The target is a GntR family transcriptional regulator from Bacilli.

Target sequence: MTKKLYLKDQAYEQIKHMIIHGEIDGPVISEQELVDKLGISRTPVREALMRLQNIDNFVTISPKRGIYIREITVKEANDLMDVRLATEMFSFERIGELITDEQIELLDSLIAKQKEMADKDDVHGFLEYDLAYHQAILEIYGNDYFVWILSNITDRLLHLGMRVFTREKERMKQSIEAHISINDAIKAGDFEQAKQNLENHIKTGKKTYLG

Starting binder: KSLISKEVGVDVADYDAKTIRKLQPLARRLRRLMREGASEEEKEAVRAQMRQVVADFEEEERAKQ

A model of the two together, with the target as the first chain:
């Protein structure tokens, strides 16, 4: 509930939001600049920055040079996509045995929301529904640890996606078409094609981040 | 309609993606309890959690006004 949010948690969420959305100009920002932007005093801002550095690895704090916004490396992007490939392909192996009509309807609804966000040129909203779509795949199989793993890399996936899709917005349409091809194969009962379509989709994303 | 929509009485189109992602594991748990013939108390506990997720979303939306 918003009434119980401590100032350090508020600062943490706001700074993280600014990083993910590219709202910090340049690779370096001062602590004072963050204090001024947030209207939150120095102590909770410092605590938030320590968390962003030590737990989330979003920043590097340099006493002499300020707060560096960490870029996602090619290696990290590849590692993140490998996590997605491994967990989603495993979950998809038995999709024909496990998926229900209700789950198909959910996947279709999430695609519709992605289309809505893409039509509005809302890259962040598009990525949030992309995450919901891929989480729904993990939920069909139902391994709690796969869902937990996704939740722990969600912000990094958002950060990475914001960088890619803001530069190349046409890729939102390509991603939506990939999801449609997966769902169409499921509806046709061609689960090997559906699995191949999912694999190609994730691997295409991997190439995008490397390229 | 998805189990999420049936249990909370609102279309998935009415929620943001973060709320949907929070509801997904709860819906999975409720579906399992239903399949196993769990007590009404156990199922209602999950439904209450789902309602709380929706209430938190609605509170956050009101706070933006």
């Amino acid at each position: 509930m918003t009434k119980k949010l401590y100032l350090k948690d508020q600062a943490y969420e706001q700074i993280k939001h600014m990083i993910i959305h590219g709202e910090i100009d340049g690779p370096v920002i001062s602590e004072q600049e963050l204090v001024d932007k947030l209207g939150i005093s120095r102590t909770p801002v410092r605590e938030a920055l320590m968390r962003l550095q030590n737990i989330d690895n979003f920043v590097t704090i340099s006493p002499k040079r300020g707060i560096y916004i960490r870029e996602i490396t090619v290696k990290e992007a590849n590692d993140l996509m490998d996590v997605r490939l491994a967990t989603e392909m495993f979950s998809f192996e038995r999709i024909g045995e496990l998926i229900t009509d209700e789950q198909i309807e959910l996947l279709d609804s999430l695609i519709a929301k992605q289309k809505e966000m893409a039509d509005k040129d809302d890259v962040h909203g598009f990525l949030e529904y992309d995450l919901a779509y891929h989480q729904a795949i993990l939920e069909i199989y139902g391994n709690d640890y796969f869902v937990w793993i996704l939740s722990n890399i969600t912000d990094r996936l958002l950060h990475l996606g914001m960088r890619v899709f803001t530069r190349e917005k046409e890729r939102m349409k390509q991603s939506i078409e990939a999801h449609i091809s997966i769902n169409d194969a499921i509806k046709a009962g061609d689960f090997e094609q559906a699995k191949q379509n999912l694999e190609n989709h994730i691997k295409t994303g991997k190439k995008t981040y490397l390229g | 309609k998805s189990l999420i929509s049936k249990e909370v009485g609102v279309d998935v189109a009415d929620y943001d993606a973060k709320t949907i992602r929070k509801l997904q594991p709860l819906a999975r748990r409720l579906r399992r309890l239903m399949r196993e013939g769990a007590s009404e108390e156990e199922k209602e506990a999950v439904r209450a959690q789902m309602r709380q997720v929706v209430a938190d979303f609605e509170e956050e939306e009101r706070a933006k006004q």

All structures and outcomes here are computed, and none has been confirmed by experiment.

Q: Imagine the starting binder with the edits Ala13Glu and Pro25Phe. How does its predicted affinity compare?

A: It is far lower, and the starting design remains the running best. Originally, the backbone of loop residue Ala13 hydrogen-bonds to target Lys113, and Pro25, in the binder's first helix, rests against target Glu139. The variant cannot be placed reliably, so the cause is unclear.

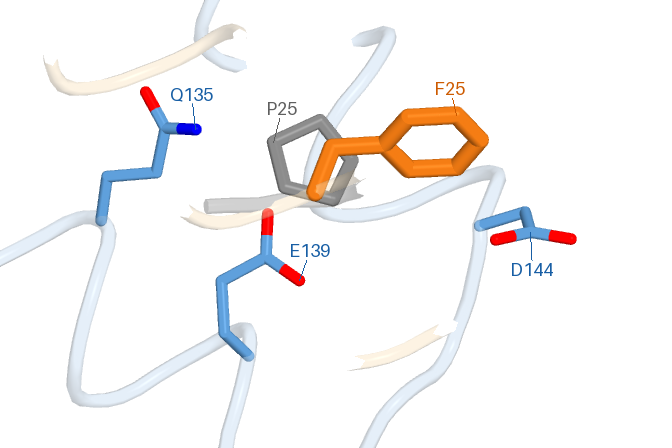
Pro25Phe overlaid on the earlier pose near target Gln135, Glu139 and Asp144, with the old side chain gray, the new one orange and target residues blue. Throughout, dashed lines are the polar contacts of just the one model drawn; the text goes by what most predictions agree on, which may be fewer bonds.

Q: Are Lys18His and Pro25Lys favourable for binding?

A: No, they are predicted to be strongly unfavourable. Binder Lys18, in the first helix, forms a salt bridge with target Glu128, which a shorter, mostly neutral histidine would struggle to keep. Pro25 is also replaced, however, and no dependable pose emerges to show which matters.

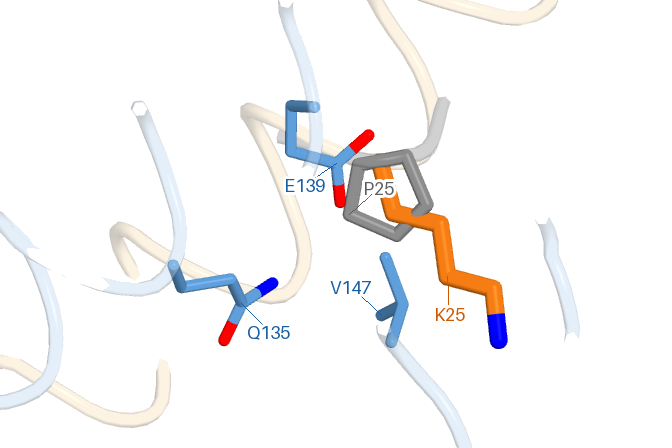
Pro25Lys overlaid on the earlier pose near target Gln135, Glu139 and Val147.

Q: After Arg21Met and Arg31Lys, both in the first helix, does the binder attach better?

A: Yes, it is predicted to, and this variant becomes the running best. Like the arginine, Met21 lies against target Leu131, Ala132 and Gln135, with a backbone hydrogen bond to Gln135. A flexible, nonpolar chain plausibly suits this partly hydrophobic patch. Position 31 shifts from grazing target Glu102 and Gln103 to grazing Thr100. Binder Gln24 and Arg28 lose some contacts, so the gain has no obvious structural explanation.

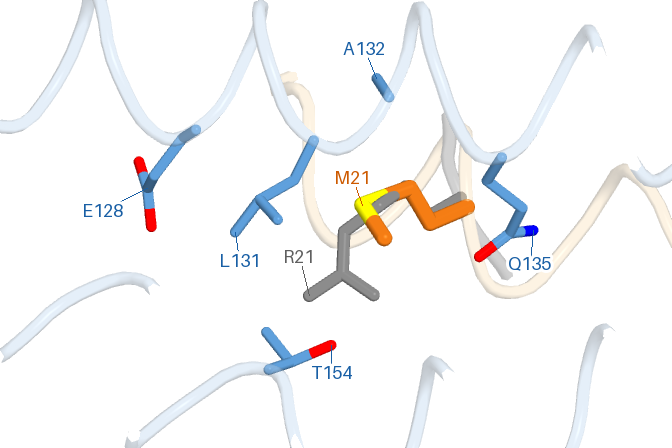
Arg21Met beside target Glu128, Leu131, Ala132 and Gln135.

Q: Suppose the running best takes Lys1Met and Met21Arg. What happens to affinity?

A: It is predicted to be roughly unchanged, so neither edit is kept. The binder's first residue loses a faint contact with target Glu102. Arg21 keeps methionine's contacts and adds a salt bridge to target Glu128, while binder Gln24 slips off target Ala136. Position 21 seems to accept either long chain.

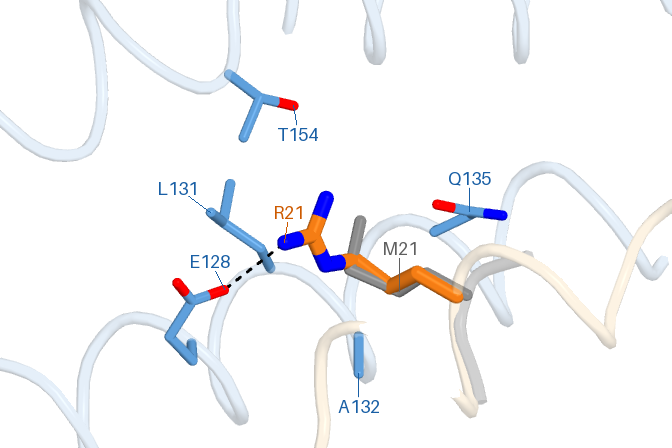
Met21Arg beside target Glu128, Leu131, Ala132 and Gln135.

Q: Would Val12Pro and Gln24Arg be favourable changes?

A: No, predicted binding is weaker. In the binder's loop, Pro12 packs against target Leu106 and Ser109, which valine only brushed. Arg24 trades glutamine's contact with target Ala136 for Leu106 and forms a salt bridge with Glu139. Binder Arg28 loses its own bridge to Glu139, so the two arginines may compete for one partner.

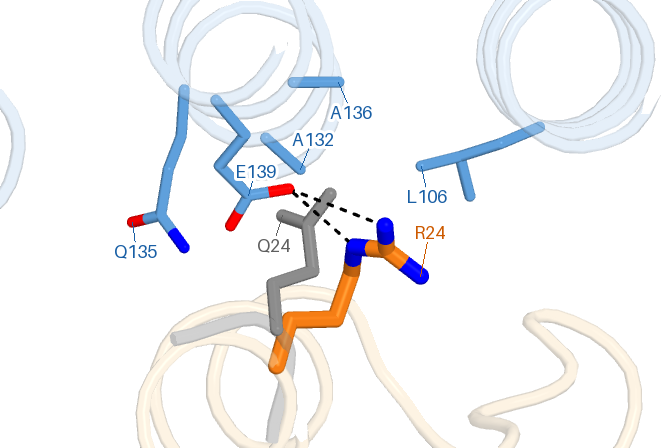
Gln24Arg among target Leu106, Ala136 and Glu139.

Q: Does the binder hold on better with Leu3Lys and Ala17Gln?

A: No, it is expected to hold far less well, and its placement becomes uncertain. In the running best, the backbone of loop residue Leu3 hydrogen-bonds to target Glu102. Ala17, in the first helix, nestles against target Glu128 and Tyr129, where glutamine may lack room.

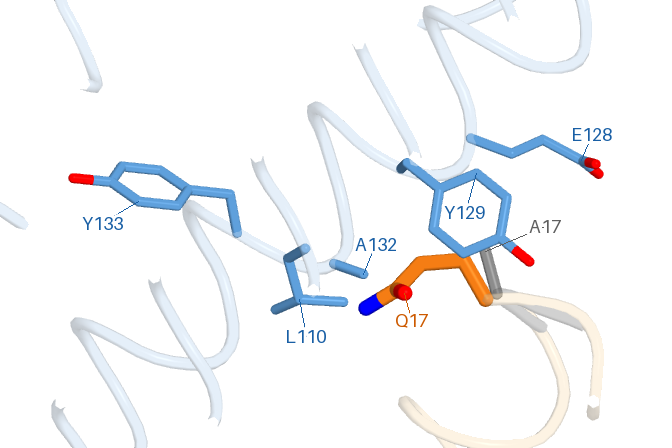
Ala17Gln overlaid on the earlier pose near target Glu128, Tyr129 and Ala132.

Q: Picture a variant carrying Ala17Leu and Gln24Gly. How does its affinity compare?

A: Predicted affinity is much lower, with no trustworthy pose. Leucine may crowd target Glu128 and Tyr129. Glycine tends to destabilize helices and removes the side chain that touched target Ala136 and Glu139. Either edit could be responsible.

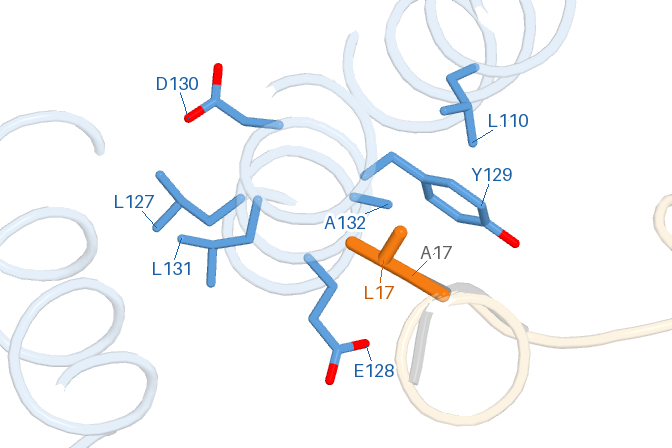
Ala17Leu overlaid on the earlier pose near target Glu128, Tyr129 and Leu131.

Q: Is the pair Met21Ala and Gln24Phe good for binding?

A: No, it is computed to be very harmful, and the binding arrangement is unresolved. Alanine probably cannot span target Leu131, Ala132 and Gln135 as methionine does, while a rigid ring may fit poorly in glutamine's place against target Ala136 and Glu139.

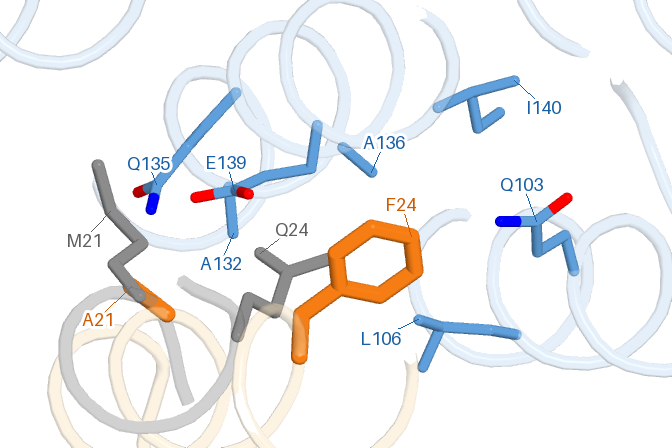
Gln24Phe and Met21Ala with target Ala132, Gln135, Ala136 and Glu139.

Q: Do Asp16Glu and Ala17Ile improve attachment?

A: No, predicted attachment is far poorer, without a reliable pose. Loop residue Asp16 only skims target Tyr129, and glutamate preserves its charge. Suspicion therefore falls on position 17, where glutamine, leucine and isoleucine all accompany large losses, though always alongside another edit.

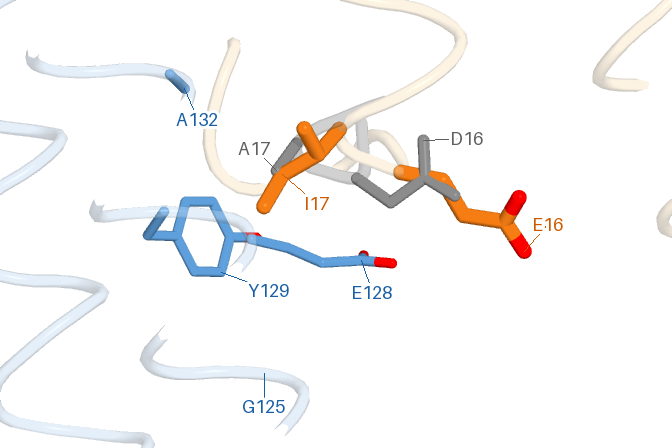
Ala17Ile and Asp16Glu near target Glu128 and Tyr129.

Q: Imagine adding Met21Glu and Lys31Met. Where does affinity go?

A: It falls sharply in the prediction, and the binder finds no convincing position. Binder Lys31 has just a glancing contact with target Thr100 to lose. Glu21 seems the likelier problem, since it would bring negative charge to target Leu131 and Ala132, close to acidic Glu128.

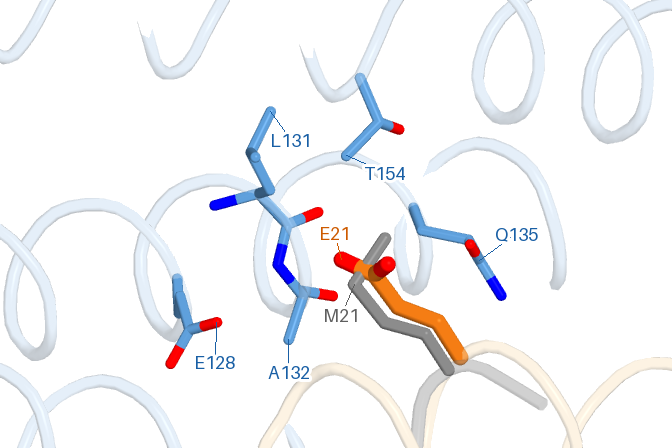
Met21Glu overlaid on the earlier pose near target Glu128, Leu131 and Ala132.

Q: Are Pro25Lys and Glu59Thr favourable?

A: No, the modelled effect is strongly unfavourable. Lys25 packs against target Val147 instead of Glu139, so its charge gains no salt bridge there. In the binder's second helix, position 59 loses a marginal contact with target Lys3. These small shifts do not readily explain so large a drop.

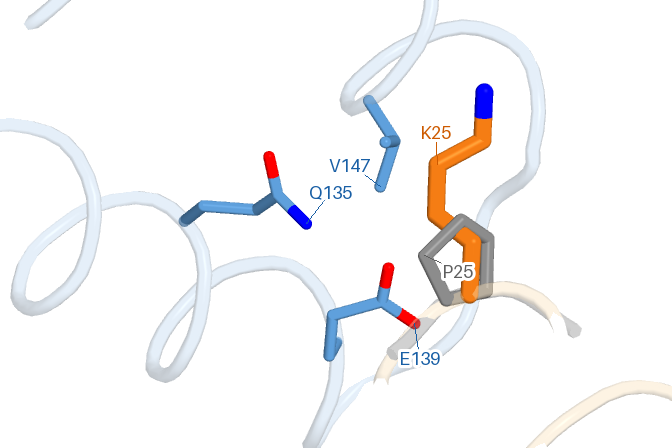
Pro25Lys near target Gln135, Glu139 and Val147.

Q: With Lys1Met and Gln24Met, does the binder attach better?

A: Yes, it is predicted to, and both edits enter the running best. Met24 keeps glutamine's contacts with target Ala136 and Glu139 and adds Ala132 and Gln135, plausibly because a nonpolar chain suits the two alanines. Binder Lys31 gains a salt bridge to target Glu102. Position 1 merely moves from brushing target Glu102 to brushing Glu105, making Met24 the likelier contributor, though it is not tested alone.

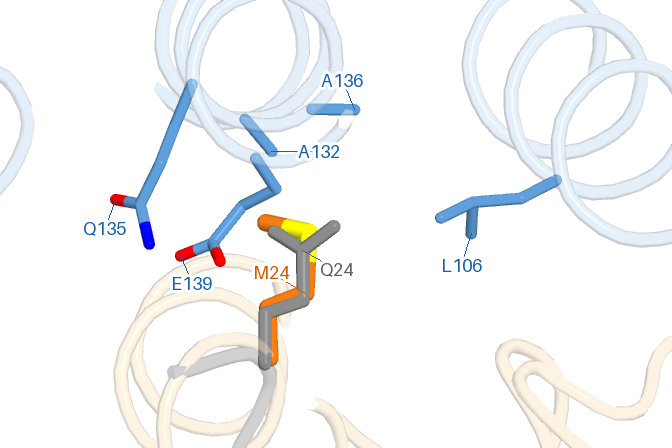
Gln24Met against target Ala132, Gln135, Ala136 and Glu139.

Q: Consider a variant with Asp16Ser and Pro25Arg. How does its affinity compare?

A: It is predicted to be far lower. Ser16 skims target Tyr129 as aspartate did. Arg25, like lysine there, leaves target Glu139 for Val147, and binder Lys31 loses its bridge to target Glu102 despite new packing elsewhere. Compact proline may help seat this helix in a way larger residues cannot.

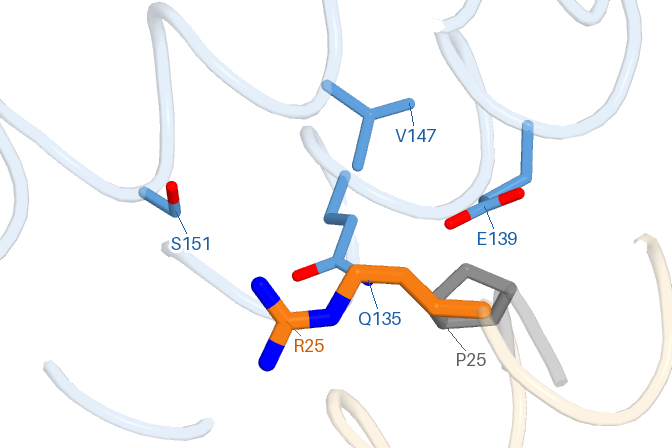
Pro25Arg near target Glu139, Val147 and Ser151.

Q: Do the loop edits Val8Met and Ala13Asp favour binding?

A: They are predicted to be neutral and are not carried forward. Neither valine nor methionine at position 8 touches the target consistently. Asp13 reaches target Lys113, which alanine does not in the running best, but the opposite charges meet only lightly.

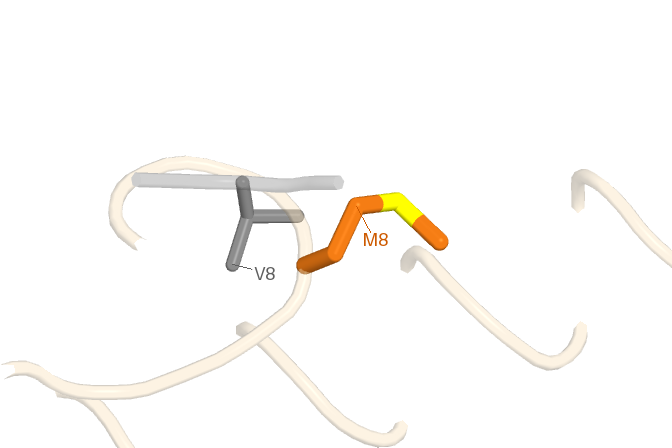
Val8Met, with no target residue close enough to be drawn.

Q: After Met24Gln and Arg28Lys, is attachment better?

A: No, it is computed to be far worse. Gln24 gives up contact with target Ala132 and Gln135. Binder Arg28 forms salt bridges with target Glu139 and Asp144 and hydrogen-bonds to the backbone of Gly142, whereas Lys28 only packs against Glu139. Charge alone seems insufficient, as arginine's branched tip can engage several partners at once, though both edits may contribute.

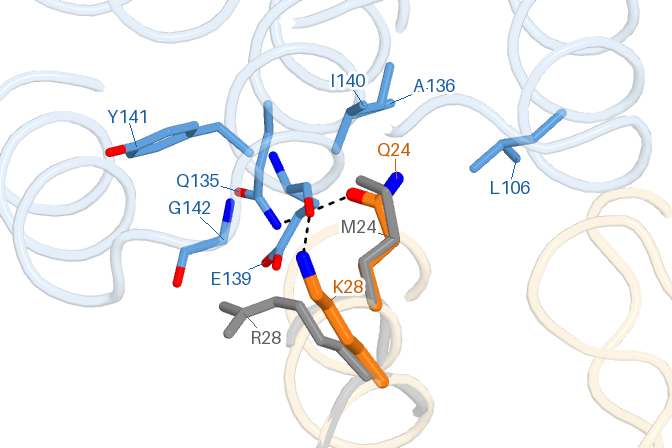
Met24Gln and Arg28Lys near target Gln135, Ala136, Glu139 and Gly142.

Q: Suppose the binder carries Asp16Met and Arg28Asp. What becomes of affinity?

A: Predicted affinity drops steeply, and no pose is credible. Asp16 offers only its light touch on target Tyr129. Asp28 would replace Arg28's salt bridges with a negative charge facing target Glu139 and Asp144, making repulsion a likely cause.

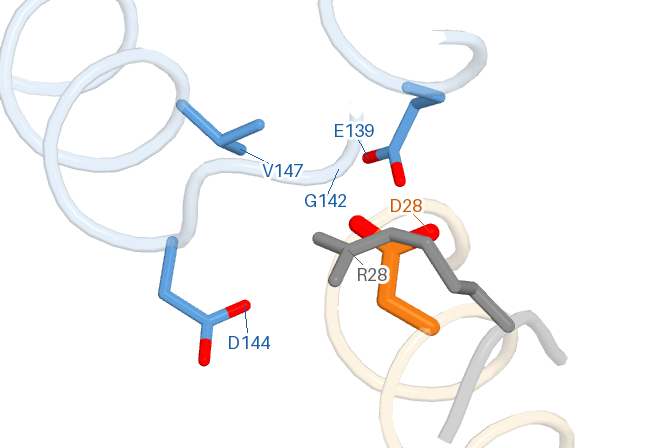
Arg28Asp overlaid on the earlier pose near target Glu139, Gly142 and Asp144.

Q: Would Met21His and Asp56Arg be favourable?

A: No, they are expected to weaken binding greatly. His21 keeps methionine's contacts and adds another hydrogen bond to target Gln135. In the binder's second helix, Arg56 loses the hydrogen bond that aspartate makes to target Thr2. That loss, or a poorer fit of the polar ring, may outweigh the new bond.

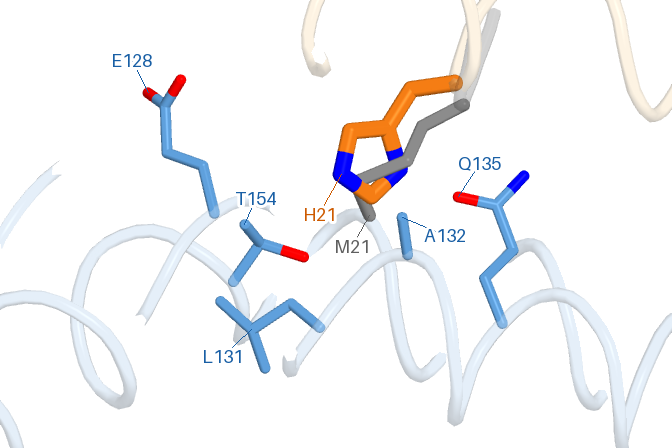
Met21His beside target Leu131, Ala132 and Gln135.

The best design overall carries Lys1Met, Arg21Met, Gln24Met and Arg31Lys. It has a confidently modelled interface and is predicted to bind far better than the starting design.

Final binder: MSLISKEVGVDVADYDAKTIMKLMPLARRLKRLMREGASEEEKEAVRAQMRQVVADFEEEERAKQ

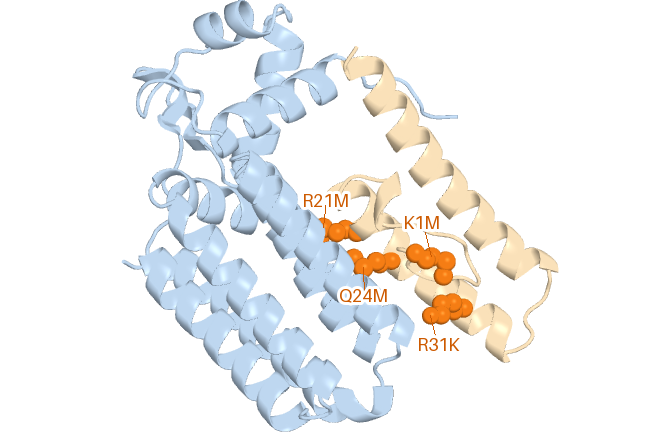
The whole final complex, with the target pale blue, the binder pale orange and the side chains that differ from the start as orange spheres.

The predictions favour a binder whose first helix lies along the target from Glu128 to Asp144. They prefer a small alanine at binder position 17, methionine or arginine at 21, methionine at 24 and proline at 25. Position 28 is best served by arginine, which ties together target Glu139, Gly142 and Asp144. At the edges, binder Lys31 pairs with target Glu102, and binder Asp56 bonds to target Thr2.

Because every variant changes two residues, these preferences are inferences. They argue against larger side chains at binder positions 17 and 25, acids at 21 and 28, alanine or histidine at 21, glycine, phenylalanine or arginine at 24, and lysine at 28. An added salt bridge or hydrogen bond does not by itself ensure better predicted binding.